The target is the cell division protein SepF from Methanomicrobia.

Target sequence: MANKGIIGKLFGSKPADGLDDYTEINLEEIEEAQGSGPAETYVRVGELASLGQIPELKREIYNGNIVIADITPIKGDSLTRDRALKDLKQVALDVSGDIAMINDNQVVVTPMSIKIDRTKFTSK

Starting nanobody, numbered sequentially along the chain: EVQLVESGGGLVQAGGSLRLSCAASGSISSVNYIGWYRQAPGKQRVVVASIYGNGILGYSNSVKGRFTISRDNAKNTVYLQMNSLKPEDTAVYYCWLPFEDDSSYWGQGTQVTVSS

This is the structural model for those sequences.
Amino acid sequence: MANKGIIGKLFGSKPADGLDDYTEINLEEIEEAQGSGPAETYVRVGELASLGQIPELKREIYNGNIVIADITPIKGDSLTRDRALKDLKQVALDVSGDIAMINDNQVVVTPMSIKIDRTKFTSK
Amino acid sequence: EVQLVESGGGLVQAGGSLRLSCAASGSISSVNYIGWYRQAPGKQRVVVASIYGNGILGYSNSVKGRFTISRDNAKNTVYLQMNSLKPEDTAVYYCWLPFEDDSSYWGQGTQVTVSS
């Protein structure tokens, strides 16, 4: 059977107590542990490769979800990048949500009642 | 051309109640987001209540527990039940919703005036 493991890490640095430096997250186990039901908020993760994908991202926010979008594909095209960020900012404003770049490549957009704390968790 | 018509505003004493209605000229059954907003004189228009496509309701802290948003898709109408009104709730109230093709329009609004 081919290996279907998830390639990814949640932890970058070891905790002070000397535990393993990362734990893989198996999305299938998490999905199986969840109860079914409407009215849950999802974190939706995706790549923003063109302006044509903006309507889908807006729909996720209007559905009440959090979106994490990787803008790497459009970073080198400043006109497309600036337009995309302006459109995303507008949807956040429309619903009194939030928007922030969490690194050079990823933007987070949230619906109402979810705000992005710009202070990094590990700083004072 | 899509139109939104707000109604149900008026003059009410503090502690009173009003029910606002927002009638849409197009079907709202496929709309993923519906919001009530208000604008006091000299202030920005701000959201006070929302229905999201996943069914979650959002309320601003200033109205939570007093206002209830709802929708009736068969009537293409959105409601805002406002209880325990305060003078600070005085504003023009608007509904807003994005339509399927990303078009949307603001209505004329309905004035709510709460006297002490």

All structures here are computed, so every effect on binding is a prediction and not a measurement.

## Variant 1: positions 32 and 58

Problem: What happens when the binder has isoleucine in place of Asn32 in CDR1 and lysine in place of Gly58 in CDR2?

Solution: The variant ranks better and becomes the incumbent, the design that later mutations build on until another outranks it. Asn32 only grazes target Arg59, Tyr62 and Asn63, whereas isoleucine packs against the first two. Gly58 hardly reaches target Met112, but lysine lies against it and hydrogen-bonds to its backbone. Both mutations plausibly tighten loose contacts, and their contributions cannot be separated.

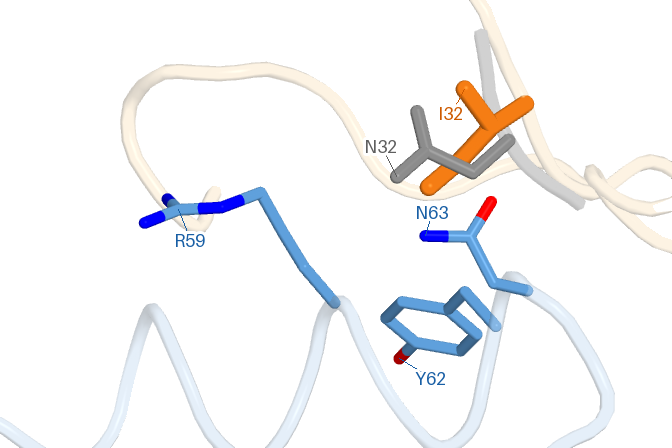
Isoleucine in place of binder Asn32, with the old side chain gray, the new one orange, and target Arg59, Tyr62 and Asn63 blue. The close-ups each come from a single predicted structure, whose polar contacts are dashed; only those that persist from model to model count as bonds in the text.

## Variant 2: positions 33 and 56

Problem: How does the binder fare with phenylalanine in place of Tyr33 in CDR1 and valine in place of Ile56 in CDR2?

Solution: It is predicted to bind more weakly. Position 33 still rests on target Tyr62 and Val95, and position 56 on target Glu40, so the contacts do not explain the decline. The missing hydroxyl, the shorter aliphatic chain or both could be responsible.

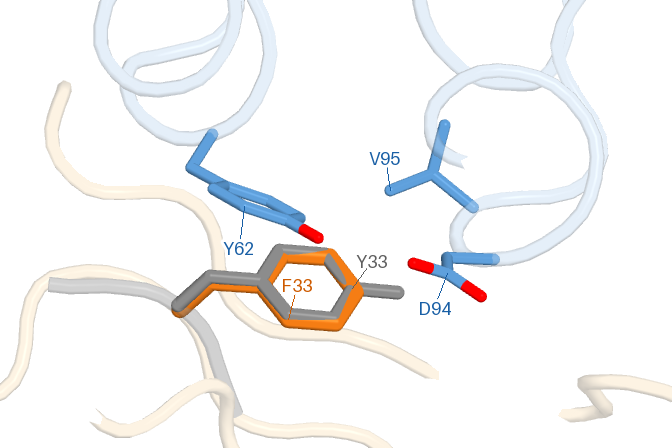
Phenylalanine in place of binder Tyr33, with target Tyr62, Asp94 and Val95.

## Variant 3: positions 32 and 53

Problem: What follows from leucine in place of binder Ile32, together with asparagine in place of Gly53 in CDR2?

Solution: The pair ranks far worse. In the incumbent, Ile32 meets target Arg59 and Tyr62, and Gly53 forms a backbone-to-backbone hydrogen bond with that tyrosine. The variant cannot be placed reliably on the target, so its contacts are unknown. Glycine allows backbone shapes that most residues disfavor, making its loss one possible cause.

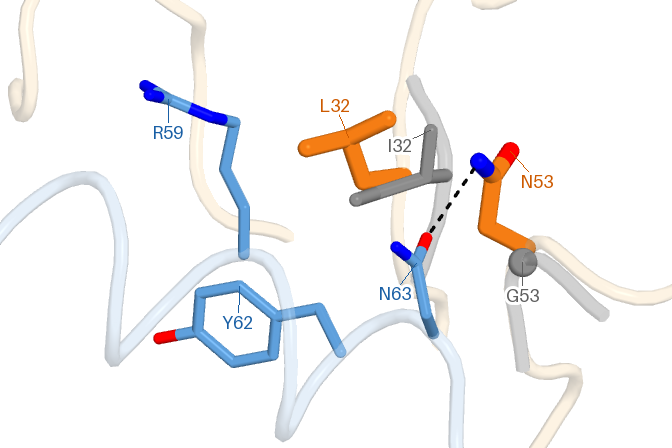
Leucine in place of binder Ile32 and asparagine in place of Gly53, with target Arg59, Tyr62 and Asn63.

## Variant 4: position 98

Problem: What does tyrosine in place of Pro98 do in the binder's CDR3?

Solution: This mutation is expected to enhance affinity, and the variant becomes the incumbent. Proline touches only target Tyr62, while tyrosine also reaches target Lys58 on the same helix. Binder Glu100 gains a backbone hydrogen bond to target Arg59, and binder Val47 meets target Val95, although binder Trp96 leaves target Asp94. The benefit may come from covering more of the helix or from freeing the loop of proline's constraint.

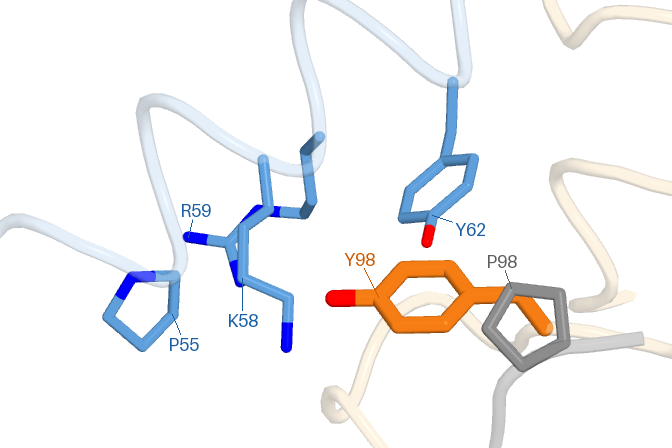
Tyrosine in place of binder Pro98, with target Pro55, Lys58, Arg59 and Tyr62.

## Variant 5: position 33

Problem: What is the effect of valine in place of binder Tyr33?

Solution: Predicted binding is much weaker. Tyrosine spans target Tyr62 and Val95, but valine reaches only Tyr62. CDR2 also loosens: binder Tyr52 loses target Ile61, and binder Asn54 loses its packing and backbone-to-backbone bond with target Asn63. The ring at 33 may therefore support the neighboring loop as well as bridge the target surface.

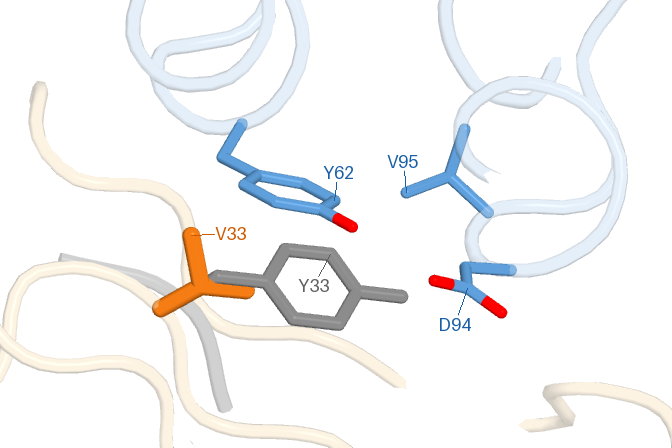
Valine in place of binder Tyr33, with target Tyr62, Asp94 and Val95.

## Variant 6: position 33

Problem: How does tryptophan in place of binder Tyr33 compare with the incumbent?

Solution: It ranks far worse. Tryptophan keeps the contacts with target Tyr62 and Val95, and binder Trp96 regains target Asp94. However, binder Tyr52 parts from target Ile61, while binder Asn54 and Lys58 lose hydrogen bonds to the backbones of target Asn63 and Met112, respectively. The larger ring seems to fit at the expense of CDR2.

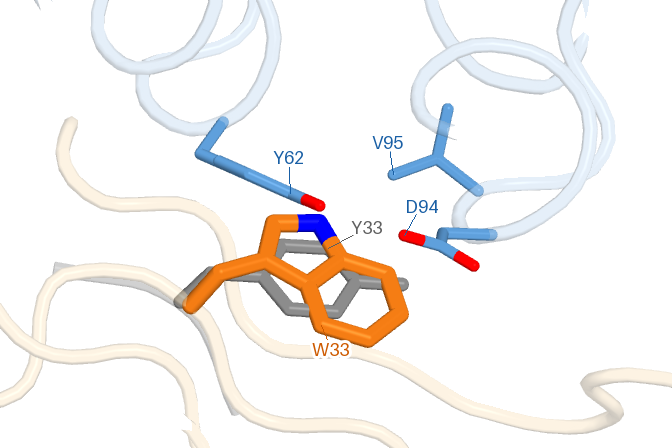
Tryptophan in place of binder Tyr33, with target Tyr62, Asp94 and Val95.

## Variant 7: position 33

Problem: What about leucine in place of binder Tyr33?

Solution: Leucine is expected to reduce affinity, though less severely than valine or tryptophan. It retains target Tyr62 but not Val95, and binder Tyr52 again loses target Ile61. The bonds made by binder Asn54 survive, which may explain the milder penalty. Hydrophobicity alone apparently cannot substitute for tyrosine's shape and chemistry.

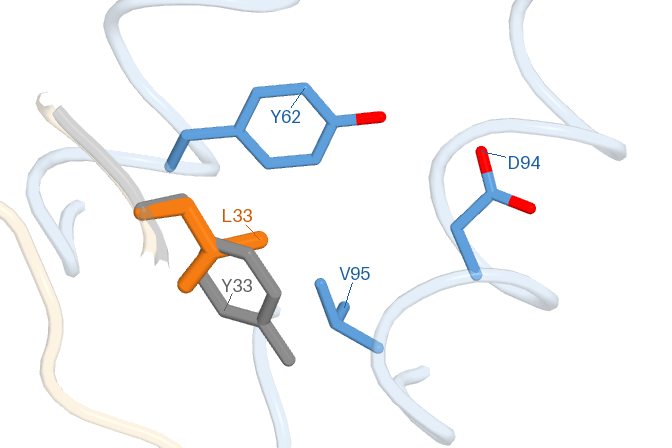
Leucine in place of binder Tyr33, with target Tyr62, Asp94 and Val95.

## Variant 8: position 52

Problem: What happens with valine in place of Tyr52 in the binder's CDR2?

Solution: The variant is predicted to bind more weakly. Tyrosine lies against target Ile61, Tyr62, Asn63, Gly64 and Pro111 and hydrogen-bonds to the backbone of Met112. Valine keeps only Asn63 and Gly64, and binder Asn54 loses its hold on target Asn63. A short branched side chain probably cannot span the gap between the target's helix end and its Pro111 loop.

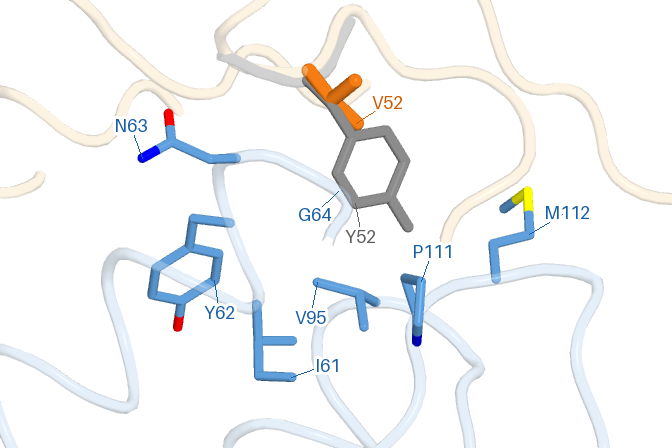
Valine in place of binder Tyr52, with target Ile61 through Gly64, Val95, Pro111 and Met112.

## Variant 9: position 98

Problem: How does the binder respond to isoleucine in place of Tyr98?

Solution: It ranks about the same, and the incumbent keeps Tyr98. Isoleucine contacts target Tyr62 but not target Lys58. Binder Asp102 leaves target Pro55 and moves its salt bridge from target Lys58 to Arg59, binder Glu100 loses its backbone bond, and binder Trp96 regains target Asp94. These exchanges may balance out, and they suggest that an aromatic ring is optional here.

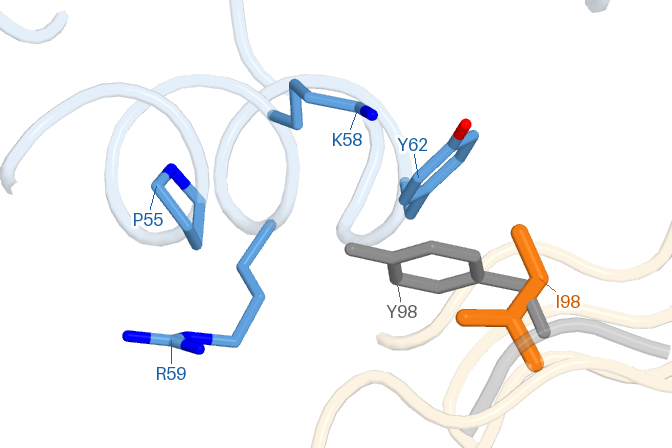
Isoleucine in place of binder Tyr98, with target Pro55, Lys58, Arg59 and Tyr62.

## Variant 10: positions 32 and 52

Problem: What if the binder carries threonine in place of Ile32 and valine in place of Tyr52?

Solution: A large drop in affinity is expected. Valine repeats its earlier losses, including the bonds between binder Asn54 and target Asn63. Threonine gives up isoleucine's packing on target Arg59 and Tyr62 and only brushes the helix. Since valine alone costs less, the smaller, more polar residue at 32 probably adds to the harm.

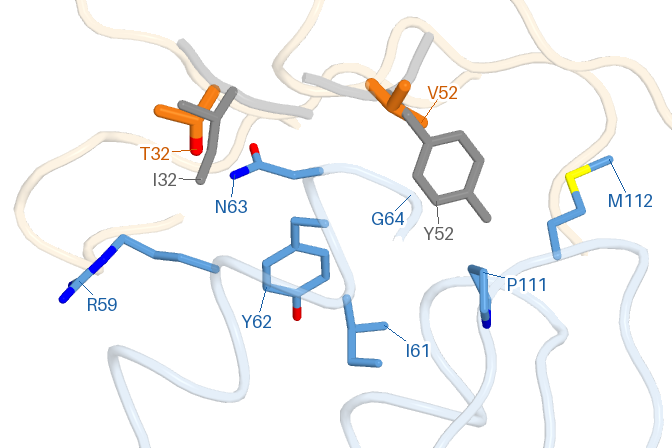
Valine in place of binder Tyr52 and threonine in place of Ile32, with target Arg59, Ile61 through Gly64, Pro111 and Met112.

## Variant 11: positions 34 and 52

Problem: What comes of valine in place of binder Ile34 in CDR1 and phenylalanine in place of Tyr52?

Solution: Predicted binding is essentially unchanged, and neither mutation is kept. Position 34 makes no lasting target contact either way. Phenylalanine preserves most of tyrosine's packing, trading target Ile61 for Val95 and Met112. The hydrogen bonds from binder positions 52 and 58 to the target Met112 backbone disappear, which suggests that the ring matters more than its hydroxyl.

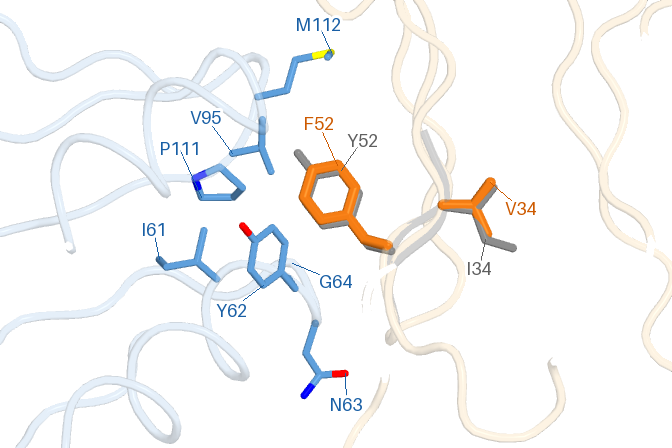
Phenylalanine in place of binder Tyr52 and valine in place of Ile34, with target Ile61 through Gly64, Val95, Pro111 and Met112.

## Variant 12: positions 99 and 100

Problem: In the binder's CDR3, what do leucine in place of Phe99 and serine in place of Glu100 do?

Solution: The variant ranks about level with the incumbent, which stays. Neither residue at 99 engages the target steadily. Serine lacks the backbone hydrogen bond that Glu100 makes to target Arg59, while binder Asp102 switches its salt bridge from target Lys58 to Arg59. This stretch appears able to meet the basic helix in more than one way.

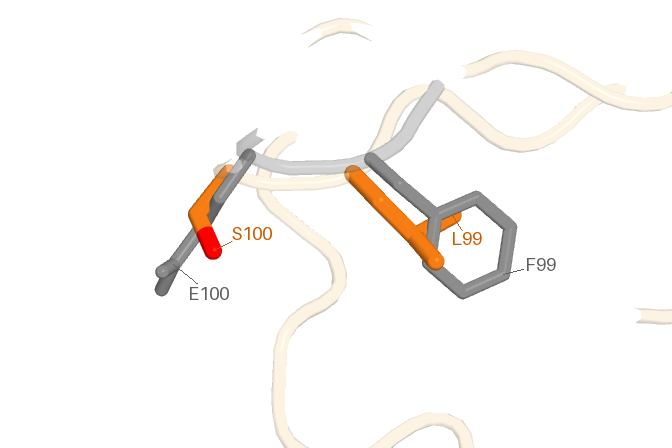
Serine in place of binder Glu100 and leucine in place of Phe99, with no target residue near enough to draw.

## Variant 13: position 56

Problem: What is the effect of leucine in place of binder Ile56?

Solution: No real change in affinity is expected, so Ile56 remains. Both residues pack against Glu40 in a target loop. They share size and hydrophobic character, and this contact seems indifferent to where the side chain branches.

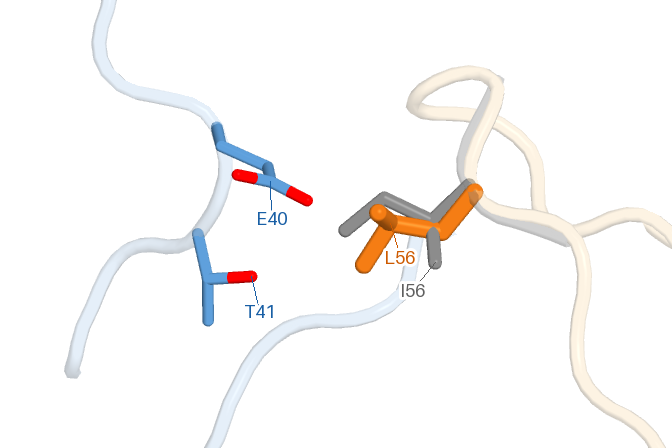
Leucine in place of binder Ile56, with target Glu40 and Thr41.

## Variant 14: position 53

Problem: How does the binder fare with tyrosine in place of Gly53?

Solution: It is predicted to bind much more weakly. The backbone bond to target Tyr62 persists, and the new ring adds packing on target Asn63. Yet binder Tyr52 loses target Ile61, and binder Asn54 and Lys58 lose hydrogen bonds to the backbones of target Asn63 and Met112. Glycine probably lets CDR2 sit closely, a fit worth more than the added contact.

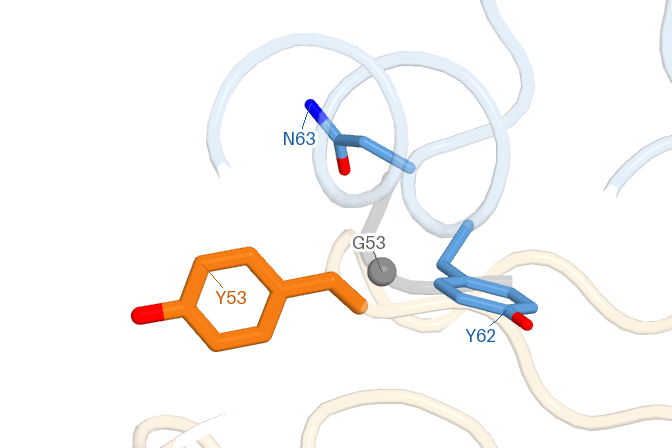
Tyrosine in place of binder Gly53, with target Tyr62 and Asn63.

## Variant 15: positions 33 and 53

Problem: What follows when the binder has lysine in place of both Tyr33 and Gly53?

Solution: This variant ranks far worse. No reliable bound arrangement emerges, so the fate of the incumbent's contacts with target Tyr62 and Val95 is unknown. A charged group could be costly against that largely nonpolar patch, and a long side chain could crowd CDR2, but neither mutation can be singled out.

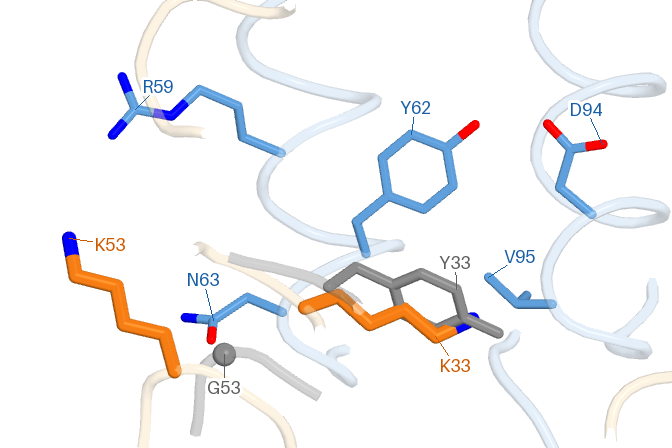
Lysine in place of binder Tyr33 and Gly53, with target Arg59, Tyr62, Asn63, Asp94 and Val95.

## Variant 16: position 100

Problem: What does serine in place of binder Glu100 do on its own?

Solution: The ranking hardly moves, and Glu100 is retained. The backbone hydrogen bond to target Arg59 gives way to a glancing contact. As in variant 12, neither that bond nor the negative charge at 100 appears essential.

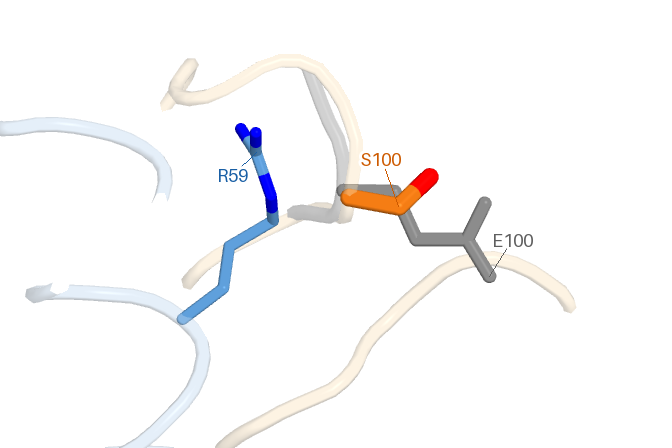
Serine in place of binder Glu100, with target Arg59.

## Variant 17: positions 32 and 54

Problem: What happens with phenylalanine in place of binder Ile32 and histidine in place of Asn54 in CDR2?

Solution: The pair is expected to reduce affinity sharply. Phenylalanine keeps target Arg59 and Tyr62 and adds Asn63. Histidine still touches target Asn63 but lacks asparagine's hydrogen bonds to the backbones of target Glu40 and Asn63. Binder Tyr52, Lys58 and Glu100 also lose contacts. The missing polar anchor at 54 is a plausible cause, though bulk at 32 may contribute.

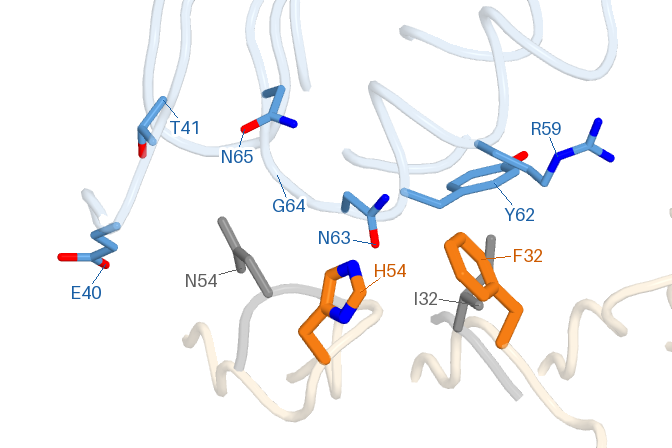
Histidine in place of binder Asn54 and phenylalanine in place of Ile32, with target residues including Glu40, Arg59, Tyr62 and Asn63.

## Variant 18: positions 32 and 56

Problem: How does the binder respond to tyrosine in place of Ile32 and histidine in place of Ile56?

Solution: It ranks worse, so the incumbent stands. Tyrosine adds target Asn63 to isoleucine's contacts, and histidine stays against target Glu40. Binder Asn54 alters its bonding to target Asn63, binder Tyr52 loses target Ile61, and binder Lys58 loses its bond to target Met112. The last two losses also accompany phenylalanine at 32, hinting that a ring there unsettles CDR2, although neither ring is tested alone.

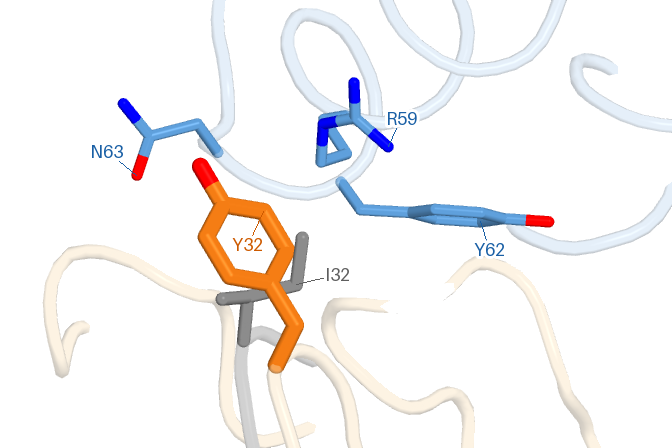
Tyrosine in place of binder Ile32, with target Arg59, Tyr62 and Asn63.

## What the predictions favor

The best design is variant 4, with isoleucine in place of Asn32, lysine in place of Gly58 and tyrosine in place of Pro98. It ranks far better than the starting nanobody, and its interface is predicted with moderate confidence.

Its sequence: EVQLVESGGGLVQAGGSLRLSCAASGSISSVIYIGWYRQAPGKQRVVVASIYGNGILKYSNSVKGRFTISRDNAKNTVYLQMNSLKPEDTAVYYCWLYFEDDSSYWGQGTQVTVSS

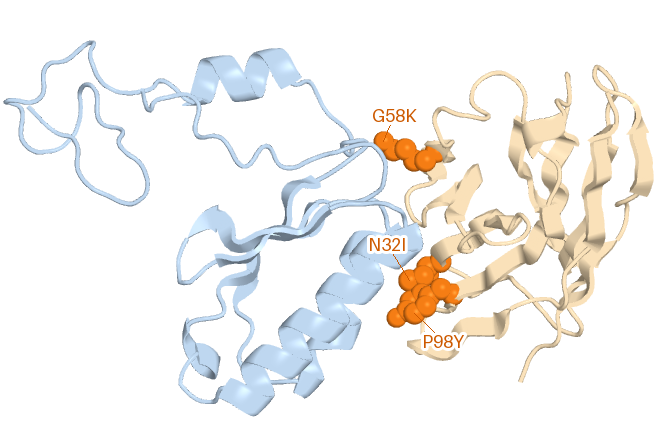
The whole final complex, with the target pale blue, the binder pale orange and the side chains that differ from the start as orange spheres.

The predictions favor a binder that surrounds target Tyr62 with nonpolar and aromatic side chains while CDR2 hydrogen-bonds to the target backbone at Glu40, Tyr62, Asn63 and Met112. On the binder, that means tyrosine at 33, an aromatic ring at 52, glycine at 53 and probably asparagine at 54. Isoleucine at 32 and lysine at 58 are favored as a pair, and tyrosine or isoleucine suits 98 better than proline.

Binder positions 34, 99 and 100 appear tolerant of the mutations tried, and 56 accepts leucine. The predictions argue against shrinking or enlarging residue 33, shortening 52, or adding a side chain at 53. Even a new contact tends to be a poor trade when it disturbs the modeled fit of CDR2.